The binder covers a largely helical face of an XAC0095 family protein from Lysobacter. Two stretches of the target, separated in sequence, make up this surface. One offers small hydrophobic side chains followed by a polar patch, and the other offers a run of acidic residues ending in a nonpolar patch. The binder is an antibody Fv, with heavy and light variable domains VH and VL.

Target sequence: MRNGPRSTETTPPNSNYLLPLAAHVSLQHTRDHLRLLTQLSEGRSENDRDEIVISADALADTFSRIAEELDDVLACVQRVTA

Starting design: VH: EVKLEESGGGLVQPGGSMKLSCAASGFNFELVKIDWVRQSPEKGLEWVAEIKSKSYNYAIHYAESVKGRFTVSRDDSKSSVYLQMNSLRAEDTGIYYCSGFRGLYWGQGTLVTVSA VL: QVVLTQSPGIMSASPGEKVTITCSASSSVNYMYWFQQKPGTSPKLWIYSTSNLLSGVPARFRGSGSGTSYSLTISRMEAEDAATYYCQQDNSYPYTFGGGTKLEIK

Predicted structure:
């Protein structure tokens, strides 16, 4: 009975997303991983230099592990339009 | 719902070859890495291989015990992962599982028996 | 490669008894994962990221540890908890599992 003009092309204002089990687990793992990295960086005294030497490969591996965990979240979140 | 289903197992002679398949559904497959894990009474659970998603150039890692003999591949258009097993040995006997989401989902497994 | 050593390999416990299964890593790992497996079924993720119970896992289960020493504890054994438990690390390749602990009900 309802017909709208082209309003469906102009991004409806709201969508909710469901986090199924896999997305929720992956998101918690990502948060815990970031907390661990924070703890390894924290606790240095004011007398520590704020520099550490790491390889580019180790840095890339760290970021890519975090990104993979977030891709797992994105792989299964579900849009809910109610 | 996430579903993984292995197929292609069976009986094979030592030195033979076999190809396993893992069909996936219920999620955006191209974003998710997939692992192969096998199980035998003698060794329990043993990780075999990992194939990463397209975003990571489909990077592959193998357990040392299978490197050079097994090849993993994936076809995102079919939501499937494959394990080509060559030069099979008796110690490769076991149930082979595909697993996703860091072990949250497993298939039911397919039995591979390597016996003369 | 990181070797995971589970102890004990087999144990029995009476209903209501506290159960502790240990997993020792040959080098430090960031997290431990635990799987439960009953005969004829695939492994089930039970505890992830050391201490997070998967949805549907009874609250009597607890995971703990850090570095090289991890454990799975059942505060009060139930008959349904009889199963084999595996620990697993994904800190470094190759990913490895412990040898398993077969838990039986008396």
């Amino acid at each position: 009975m309802r017909n709208g003009p082209r309003s469906t092309e102009t991004t409806p204002p709201n969508s909710n997303y469901l986090l199924p089990l896999a997305a929720h687990v992956s998101l918690q793992h990502t948060r815990d991983h970031l907390r661990l990295l924070t703890q390894l960086s924290e606790g240095r005294s004011e007398n520590d230099r704020d520099e550490i030497v790491i390889s580019a490969d180790a840095l890339a591996d760290t970021f890519s592990r975090i990104a993979e965990e977030l891709d797992d979240v994105l792989a299964c979140v579900q849009r809910v339009t109610a | 719902e996430v579903k993984l289903e292995e197929s292609g197992g069976g009986l094979v002679q030592p030195g033979g070859s076999m190809k396993l398949s893992c069909a996936a559904s219920g999620f955006n497959f191209e974003l998710v890495k997939i692992d192969w894990v096998r199980q035998s009474p003698e060794k329990g659970l043993e990780w075999v291989a990992e194939i990463k998603s397209k975003s990571y150039n489909y990077a592959i890692h193998y357990a040392e015990s299978v490197k050079g003999r097994f090849t993993v591949s994936r076809d995102d258009s079919k939501s499937s992962v494959y394990l080509q097993m060559n030069s099979l040995r008796a110690e490769d006997t076991g149930i082979y599982y595909c697993s996703g989401f860091r072990g949250l989902y497993w298939g039911q497994g397919t039995l591979v028996t390597v016996s003369a | 490669q990181v070797v995971l050593t589970q102890s004990p390999g087999i144990m029995s416990a009476s209903p209501g008894e506290k159960v502790t299964i240990t997993c020792s890593a040959s080098s430090s790992v960031n997290y431990m994962y635990w799987f439960q497996q009953k005969p004829g079924t695939s492994p089930k993720l039970w505890i992830y990221s050391t201490s997070n119970l998967l949805s549907g896992v009874p609250a009597r289960f607890r995971g703990s540890g850090s570095g090289t020493s991890y454990s799975l504890t059942i505060s009060r054994m139930e008959a349904e908890d009889a199963a084999t438990y595996y620990c697993q690390q994904d800190n470094s390749y190759p990913y490895t599992f412990g040898g398993g602990t077969k838990l039986e009900i008396k």

All structures and binding effects described here are computed, and none has been measured. Numbering runs sequentially along each chain rather than following an antibody scheme. Binder residues carry the prefix VH or VL, and residues without a prefix belong to the target. Each step is compared with the working design, the best one found up to that point.

## Step 1: VH 56 and VL 55

The first step combines VH p.Tyr56Asn + VL p.Ser55Leu. VH Tyr56, in CDR-H2, lies against Glu68 and hydrogen-bonds to its backbone, while VL Ser55, in CDR-L2, only grazes Leu21. The change seems to do nothing for predicted binding, and the working design stays as it is.

VH Asn56 still rests on Glu68 but bonds to Ser64 instead, and neighboring VH Ser55 gains a hydrogen bond to Asp71. VL Leu55 remains at the margin. One set of polar contacts has probably been traded for another of similar value.

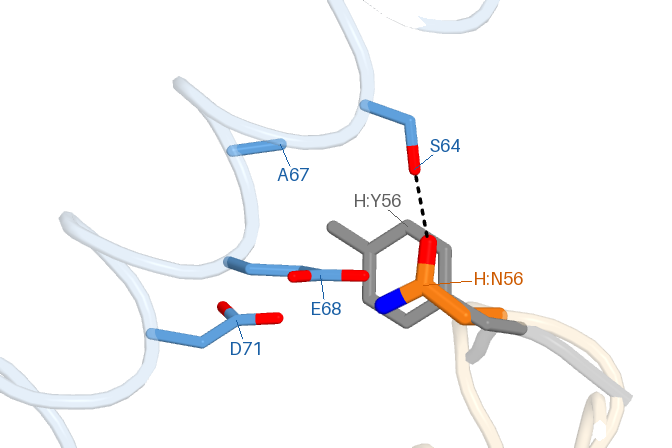
VH p.Tyr56Asn is shown with target Ser64, Ala67, Glu68 and Asp71, with the old side chain gray, the new one orange and the target's residues blue. Throughout, dashed lines are the polar contacts of just the one model drawn; the text follows the consensus of the predictions, so the two can differ.

## Step 2: VH 28 and VL 49

In VH p.Asn28Gly + VL p.Ser49Glu, both original residues contact the target. VH Asn28, in CDR-H1, packs on Ala75 and shares a backbone-to-backbone hydrogen bond with it. VL Ser49, in CDR-L2, hydrogen-bonds to His29. Predicted affinity after these mutations stands below that of the working design, so they are dropped.

VH Gly28 keeps the backbone bond but loses the packing. VL Glu49 lies against His29, bringing its negative charge near Asp32 and Glu69. Lost packing and charge repulsion are both plausible causes, and the pair does not separate them.

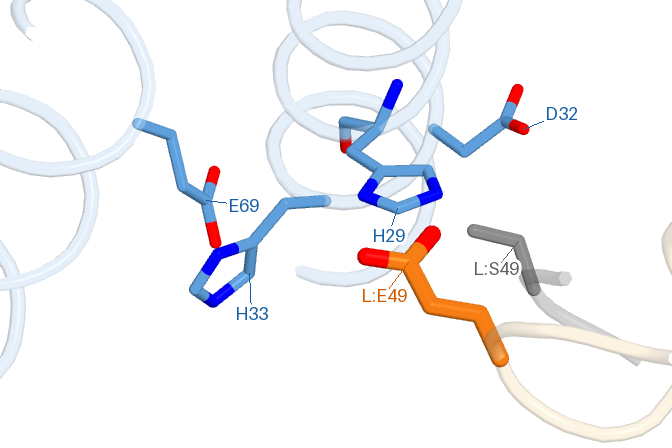
VL p.Ser49Glu is shown with target His29, Asp32, His33 and Glu69.

## Step 3: VL 48

VL p.Tyr48Trp alters a framework residue that touches Val25 and Gln28 and hydrogen-bonds to the latter. Predicted binding to the target is steady, and the tyrosine is retained.

The larger ring extends its packing to His29 but makes no hydrogen bond to Gln28. Nearby, the bonds from VL Tyr31 to the His33 backbone and from VL Asn52 to Asp32 disappear. The added surface may just offset these polar losses.

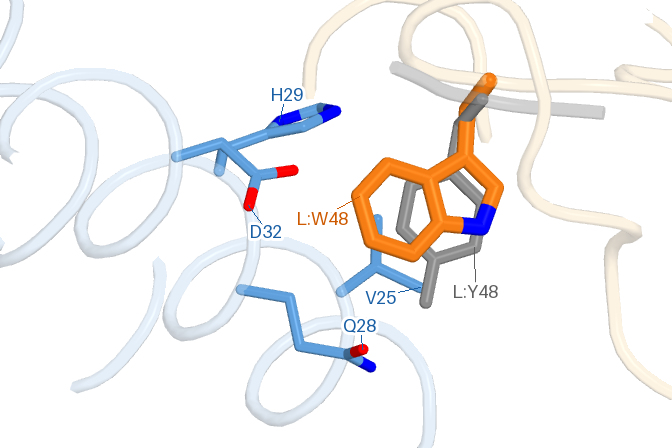
VL p.Tyr48Trp is shown with target Val25, Gln28, His29 and Asp32.

## Step 4: VL 49

VL p.Ser49Gly removes the hydroxyl side chain that bonds to His29. With this mutation, the modelled complex seems just as tightly bound, and the working design is unchanged.

Glycine makes no lasting contact with the target, while VH Arg102, in CDR-H3, gains a salt bridge to Asp72. Either the serine's hydrogen bond is worth little or the new bridge compensates for it.

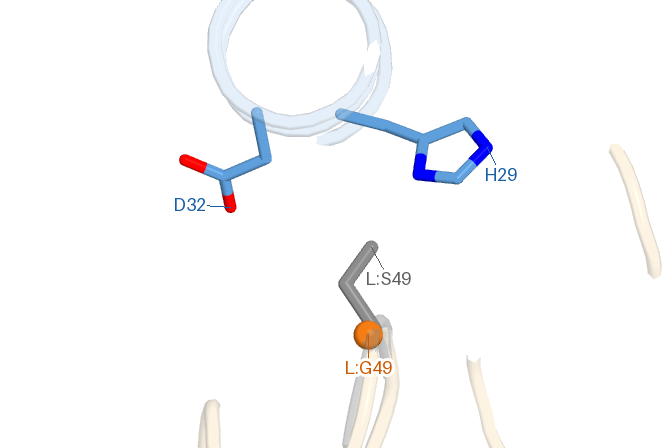
VL p.Ser49Gly is shown with target His29 and Asp32.

## Step 5: VH 27 and VH 33

VH p.Phe27Val + VH p.Lys33Leu changes two CDR-H1 residues with little direct contact. VH Phe27 brushes Ala75 and Cys76, and VH Lys33 brushes Glu68. The model expects binding to fall sharply, and neither mutation is kept.

The binder can no longer be placed on the target with confidence, so there are no new contacts to interpret. Such light contacts hardly explain so large a loss. One or both residues may instead support the shape of the binding loops.

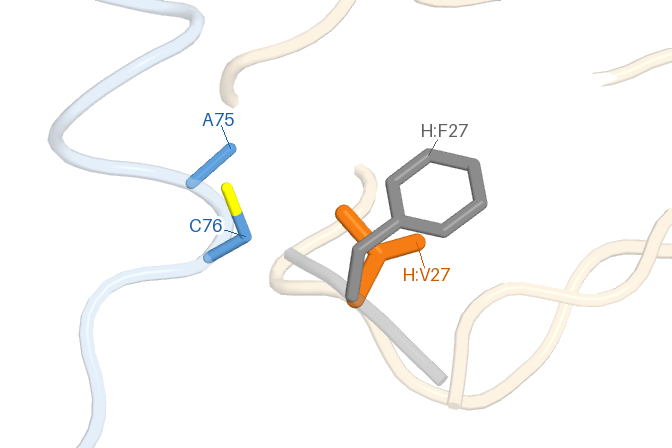
VH p.Phe27Val is shown with target Ala75 and Cys76.

## Step 6: VH 27

VH p.Phe27His replaces only the phenylalanine at the edge of Ala75 and Cys76. The predicted binding verdict is strongly unfavorable, and the phenylalanine stays.

Again no reliable binding geometry emerges, which shows that a change at this position alone is enough to upset the prediction. Histidine is aromatic but smaller and more polar. Phenylalanine here often packs into the VH domain and braces CDR-H1, a role that histidine would probably fill poorly.

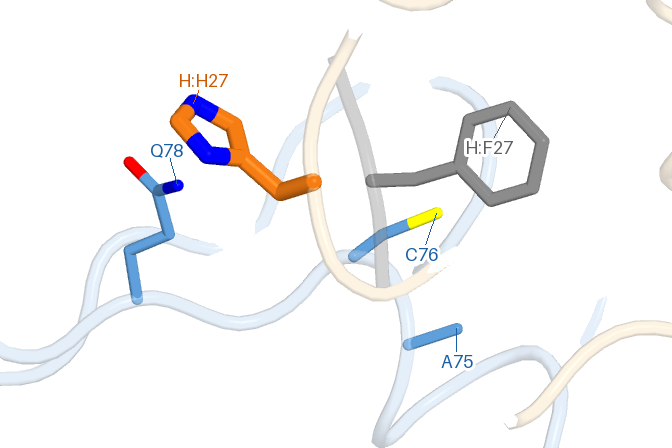
VH p.Phe27His is shown with target Ala75, Cys76 and Gln78.

## Step 7: VL 52

VL p.Asn52Arg changes a CDR-L2 residue that hydrogen-bonds to Asp32. The mutation seems to help predicted binding, and it enters the working design.

The arginine forms a salt bridge with Asp32 and lies along Gln28, which loses its packing against VL Tyr48. Elsewhere, VH Arg102 pairs with Asp72 and VH Leu104 reaches Val25. The new charge also sits near the target's Arg31 and Arg35, but the salt bridge and added packing apparently outweigh that repulsion.

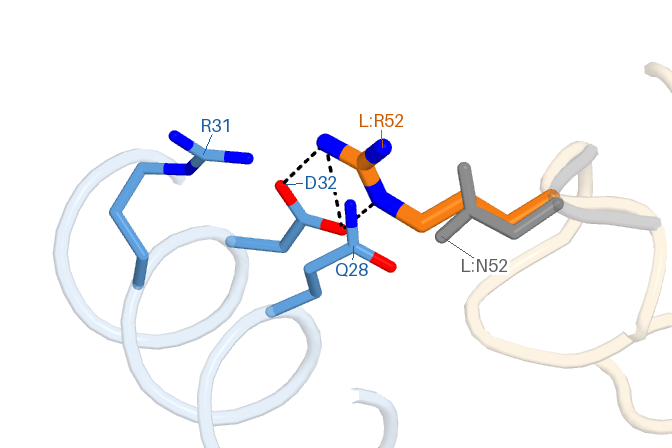
VL p.Asn52Arg is shown with target Gln28, Arg31 and Asp32.

## Step 8: VL 49

VL p.Ser49Arg puts a long, basic side chain in place of the serine that bonds to His29. Predicted affinity stands far below that of the working design, and the mutation is discarded.

VL Arg49 packs on His29 and forms a salt bridge with Glu69, but VL Tyr31 loses its packing on both His29 and His33. Crowding is a likely explanation: glycine is tolerated here, whereas designs with a longer side chain of either charge fare worse. A new salt bridge need not pay for the contacts it disturbs.

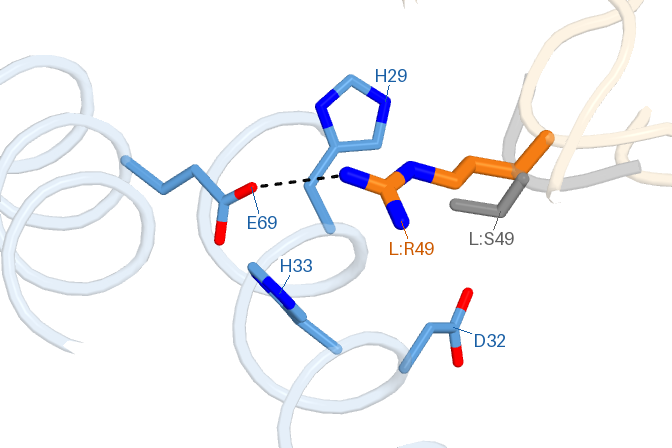
VL p.Ser49Arg is shown with target His29, Asp32, His33 and Glu69.

## Step 9: VH 27

VH p.Phe27Leu substitutes an aliphatic side chain for the ring that skims Ala75 and Cys76. Predicted binding to the target is lower, so the working design keeps phenylalanine.

Leucine grazes only Ala75. Across the interface, VL Asp90 loses a salt bridge to Arg65, although VL Asn91 gains a backbone-mediated hydrogen bond to that residue. The loss is milder than with histidine or the valine-containing pair, consistent with a structural site that needs both bulk and hydrophobicity.

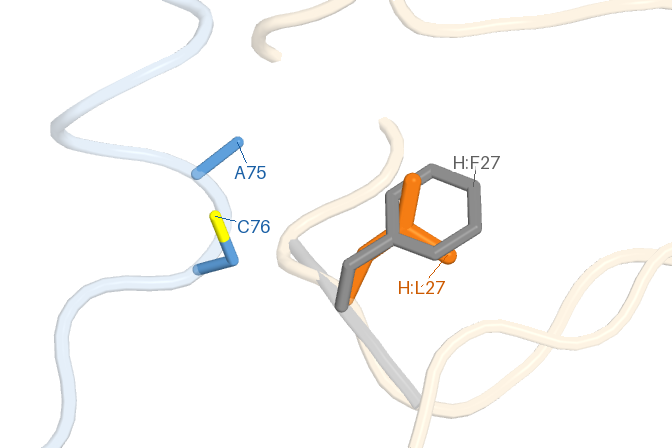
VH p.Phe27Leu is shown with target Ala75 and Cys76.

## Step 10: VL 33 and VL 54

Next comes VL p.Tyr33Arg + VL p.Leu54Phe. VL Tyr33, in CDR-L1, hydrogen-bonds to His29, and VL Leu54, in CDR-L2, now lies only lightly against Leu21 and Val25. The modelled complex seems more loosely bound, and the pair is set aside.

VL Arg33 finds no stable partner on the target. VL Phe54 packs on Leu21 and Val25, but VH Leu104 loses those same residues, and VL Tyr31 no longer packs on His33. The phenylalanine may merely displace an existing contact, though its effect cannot be separated from the loss of the tyrosine.

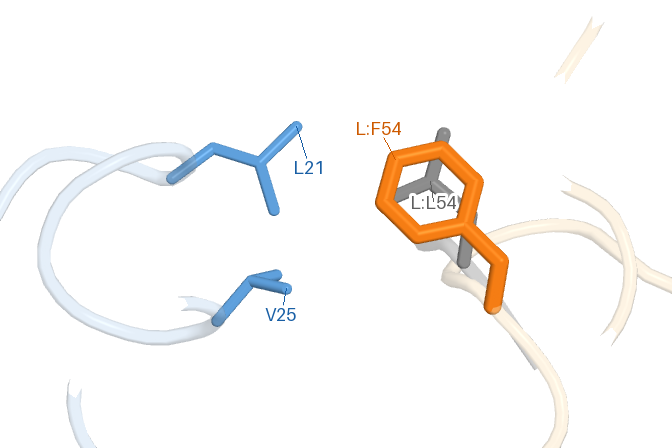
VL p.Leu54Phe is shown with target Leu21 and Val25.

## Step 11: VH 32 and VH 104

VH p.Val32Leu + VH p.Leu104Pro involves two loops. VH Val32, in CDR-H1, makes slight contact with Asp72 and Ala75, while VH Leu104, in CDR-H3, covers Leu21, Ala22 and Val25. The model expects binding to fall steeply, and both mutations are rejected.

No dependable arrangement of the complex is found. Proline could strip away hydrophobic packing and constrain the CDR-H3 backbone, and the larger VH Leu32 could crowd its own loop. Either might be responsible.

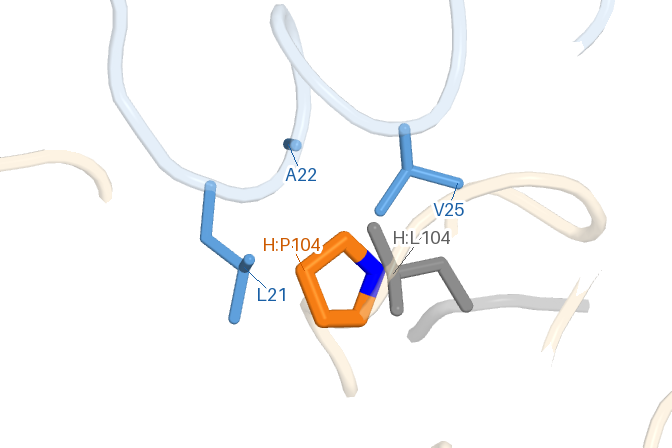
VH p.Leu104Pro is shown with target Leu21, Ala22 and Val25.

## Step 12: VH 56

VH p.Tyr56His replaces the tyrosine that rests on Glu68 and bonds to its backbone. The predicted binding verdict is neutral, and the working design stands.

Histidine packs on Ala67 and Glu68 and bonds to the backbone of Ser64. VH Ser55 and VH Leu31 both gain contact with Asp71. Together with step 1, this suggests a permissive site where different polar side chains can cover Glu68 and find a hydrogen-bond partner.

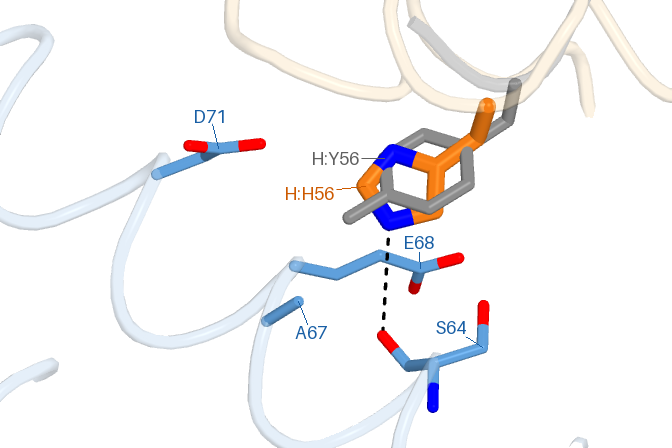
VH p.Tyr56His is shown with target Ser64, Ala67, Glu68 and Asp71.

## Step 13: VH 28 and VL 31

VH p.Asn28Lys + VL p.Tyr31Phe acts on both chains. VH Asn28 holds Ala75 through packing and a backbone bond. VL Tyr31, in CDR-L1, lies on His29, Asp32 and His33 and hydrogen-bonds to the backbones of the latter two. The change seems to help predicted binding, and both mutations join VL Arg52 in the working design.

VH Lys28 preserves the contacts with Ala75. VL Phe31 gives up the hydrogen bonds but extends its packing to Leu36, and VH Arg102 settles against His29 and Glu69. A nonpolar ring may suit this spot better, and lysine may complement the acidic helix from a distance, but neither mutation is tested alone.

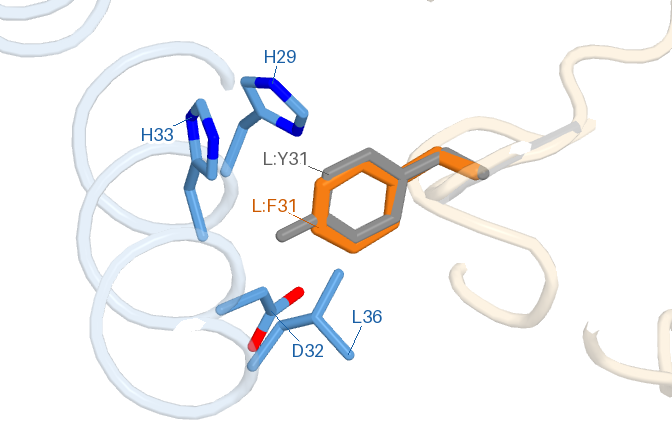
VL p.Tyr31Phe is shown with target His29, Asp32, His33 and Leu36.

## Step 14: VL 30 and VL 31

VL p.Asn30Phe + VL p.Phe31Arg changes adjacent CDR-L1 residues. VL Asn30 touches Leu36, and VL Phe31 spans His29, Asp32, His33 and Leu36. Predicted affinity stands level with that of the working design, so the pair is not adopted.

VL Phe30 packs on Leu40 instead of Leu36. VL Arg31 keeps contact with His33 and Leu36, hydrogen-bonds to His29 and forms a salt bridge with Glu69, but approaches the like-charged Arg65. His29 loses its contacts with VH Arg102 and VL Ser49 while gaining packing from VL Tyr33 and VL Tyr48. These gains and losses appear to cancel.

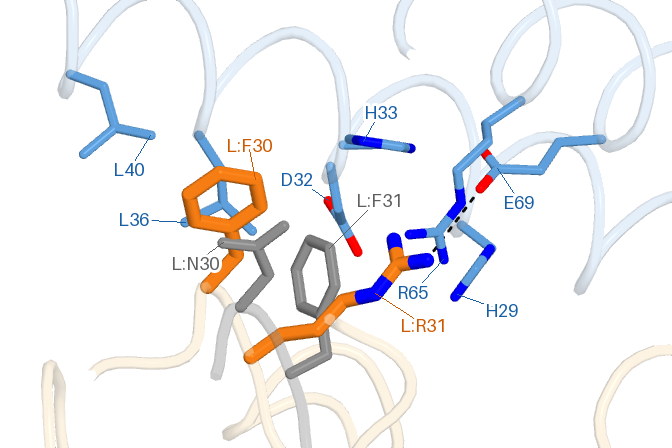
VL p.Asn30Phe + VL p.Phe31Arg is shown with target His29, Asp32, His33, Leu36, Leu40, Arg65 and Glu69.

## Step 15: VL 52

VL p.Arg52Tyr replaces the arginine that packs on Gln28 and Asp32, pairs with the charge of Asp32 and lies near Arg31. Predicted binding to the target is lower, and the arginine is retained.

Tyrosine packs on Asp32 and hydrogen-bonds to both it and Arg31. However, the salt bridge and Gln28 packing are gone, as is a bond from VL Ser49 to Asp32. Since arginine outperforms both asparagine and tyrosine, a long cationic side chain probably serves better here than a neutral hydrogen-bonding one.

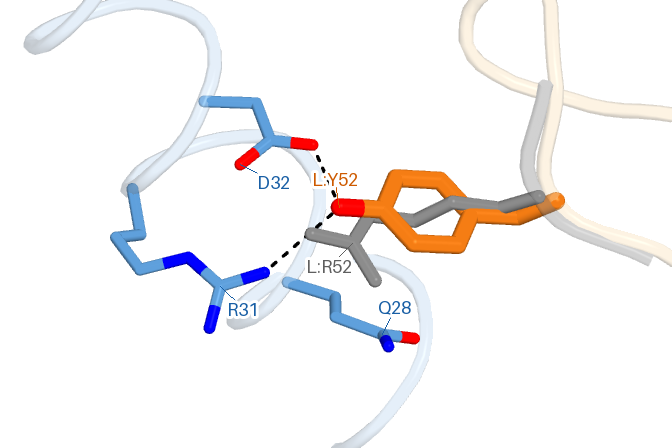
VL p.Arg52Tyr is shown with target Gln28, Arg31 and Asp32.

## The resulting design

The best design overall carries VH p.Asn28Lys + VL p.Tyr31Phe + VL p.Asn52Arg. Its predicted binding is far better than that of the starting design, although the modelled interface is only moderately certain.

Final design: VH: EVKLEESGGGLVQPGGSMKLSCAASGFKFELVKIDWVRQSPEKGLEWVAEIKSKSYNYAIHYAESVKGRFTVSRDDSKSSVYLQMNSLRAEDTGIYYCSGFRGLYWGQGTLVTVSA VL: QVVLTQSPGIMSASPGEKVTITCSASSSVNFMYWFQQKPGTSPKLWIYSTSRLLSGVPARFRGSGSGTSYSLTISRMEAEDAATYYCQQDNSYPYTFGGGTKLEIK

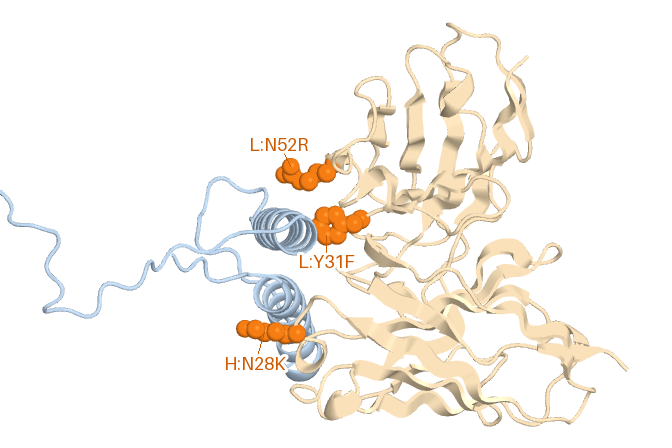
The whole final complex is shown with the target pale blue, the binder pale orange and the side chains that differ from the start as orange spheres.

## What the target asks of a binder

On the first helical stretch, the predictions favor arginine at VL 52 to pair with Asp32. They also favor a large side chain at VL 31 over His33 and Leu36, with phenylalanine in the best design. VL Tyr33 and VL Tyr48 supply hydrogen bonds to His29 and Gln28, and VL 49 is best kept small. Leu21, Ala22 and Val25 take hydrophobic cover from VH Leu104.

On the second stretch, VH Phe101 covers Asp72, Ala75 and Cys76 while also reaching Ala22, VH Lys52 pairs with Glu68, and VL Asp90 pairs with Arg65. These contacts persist in the final model but are not tested by mutation. VH 28 holds Ala75 through its backbone and packing, and VH 56 accepts several polar side chains.

The predictions argue against replacing VH Phe27, however slight its contact, and against long, charged residues at VL 49. With less certainty, because each comes from a paired mutation, they also discourage proline at VH 104, arginine at VL 33 and added bulk at VL 54. Overall, they favor charge pairing and packing that leave the neighboring contacts and loop supports intact.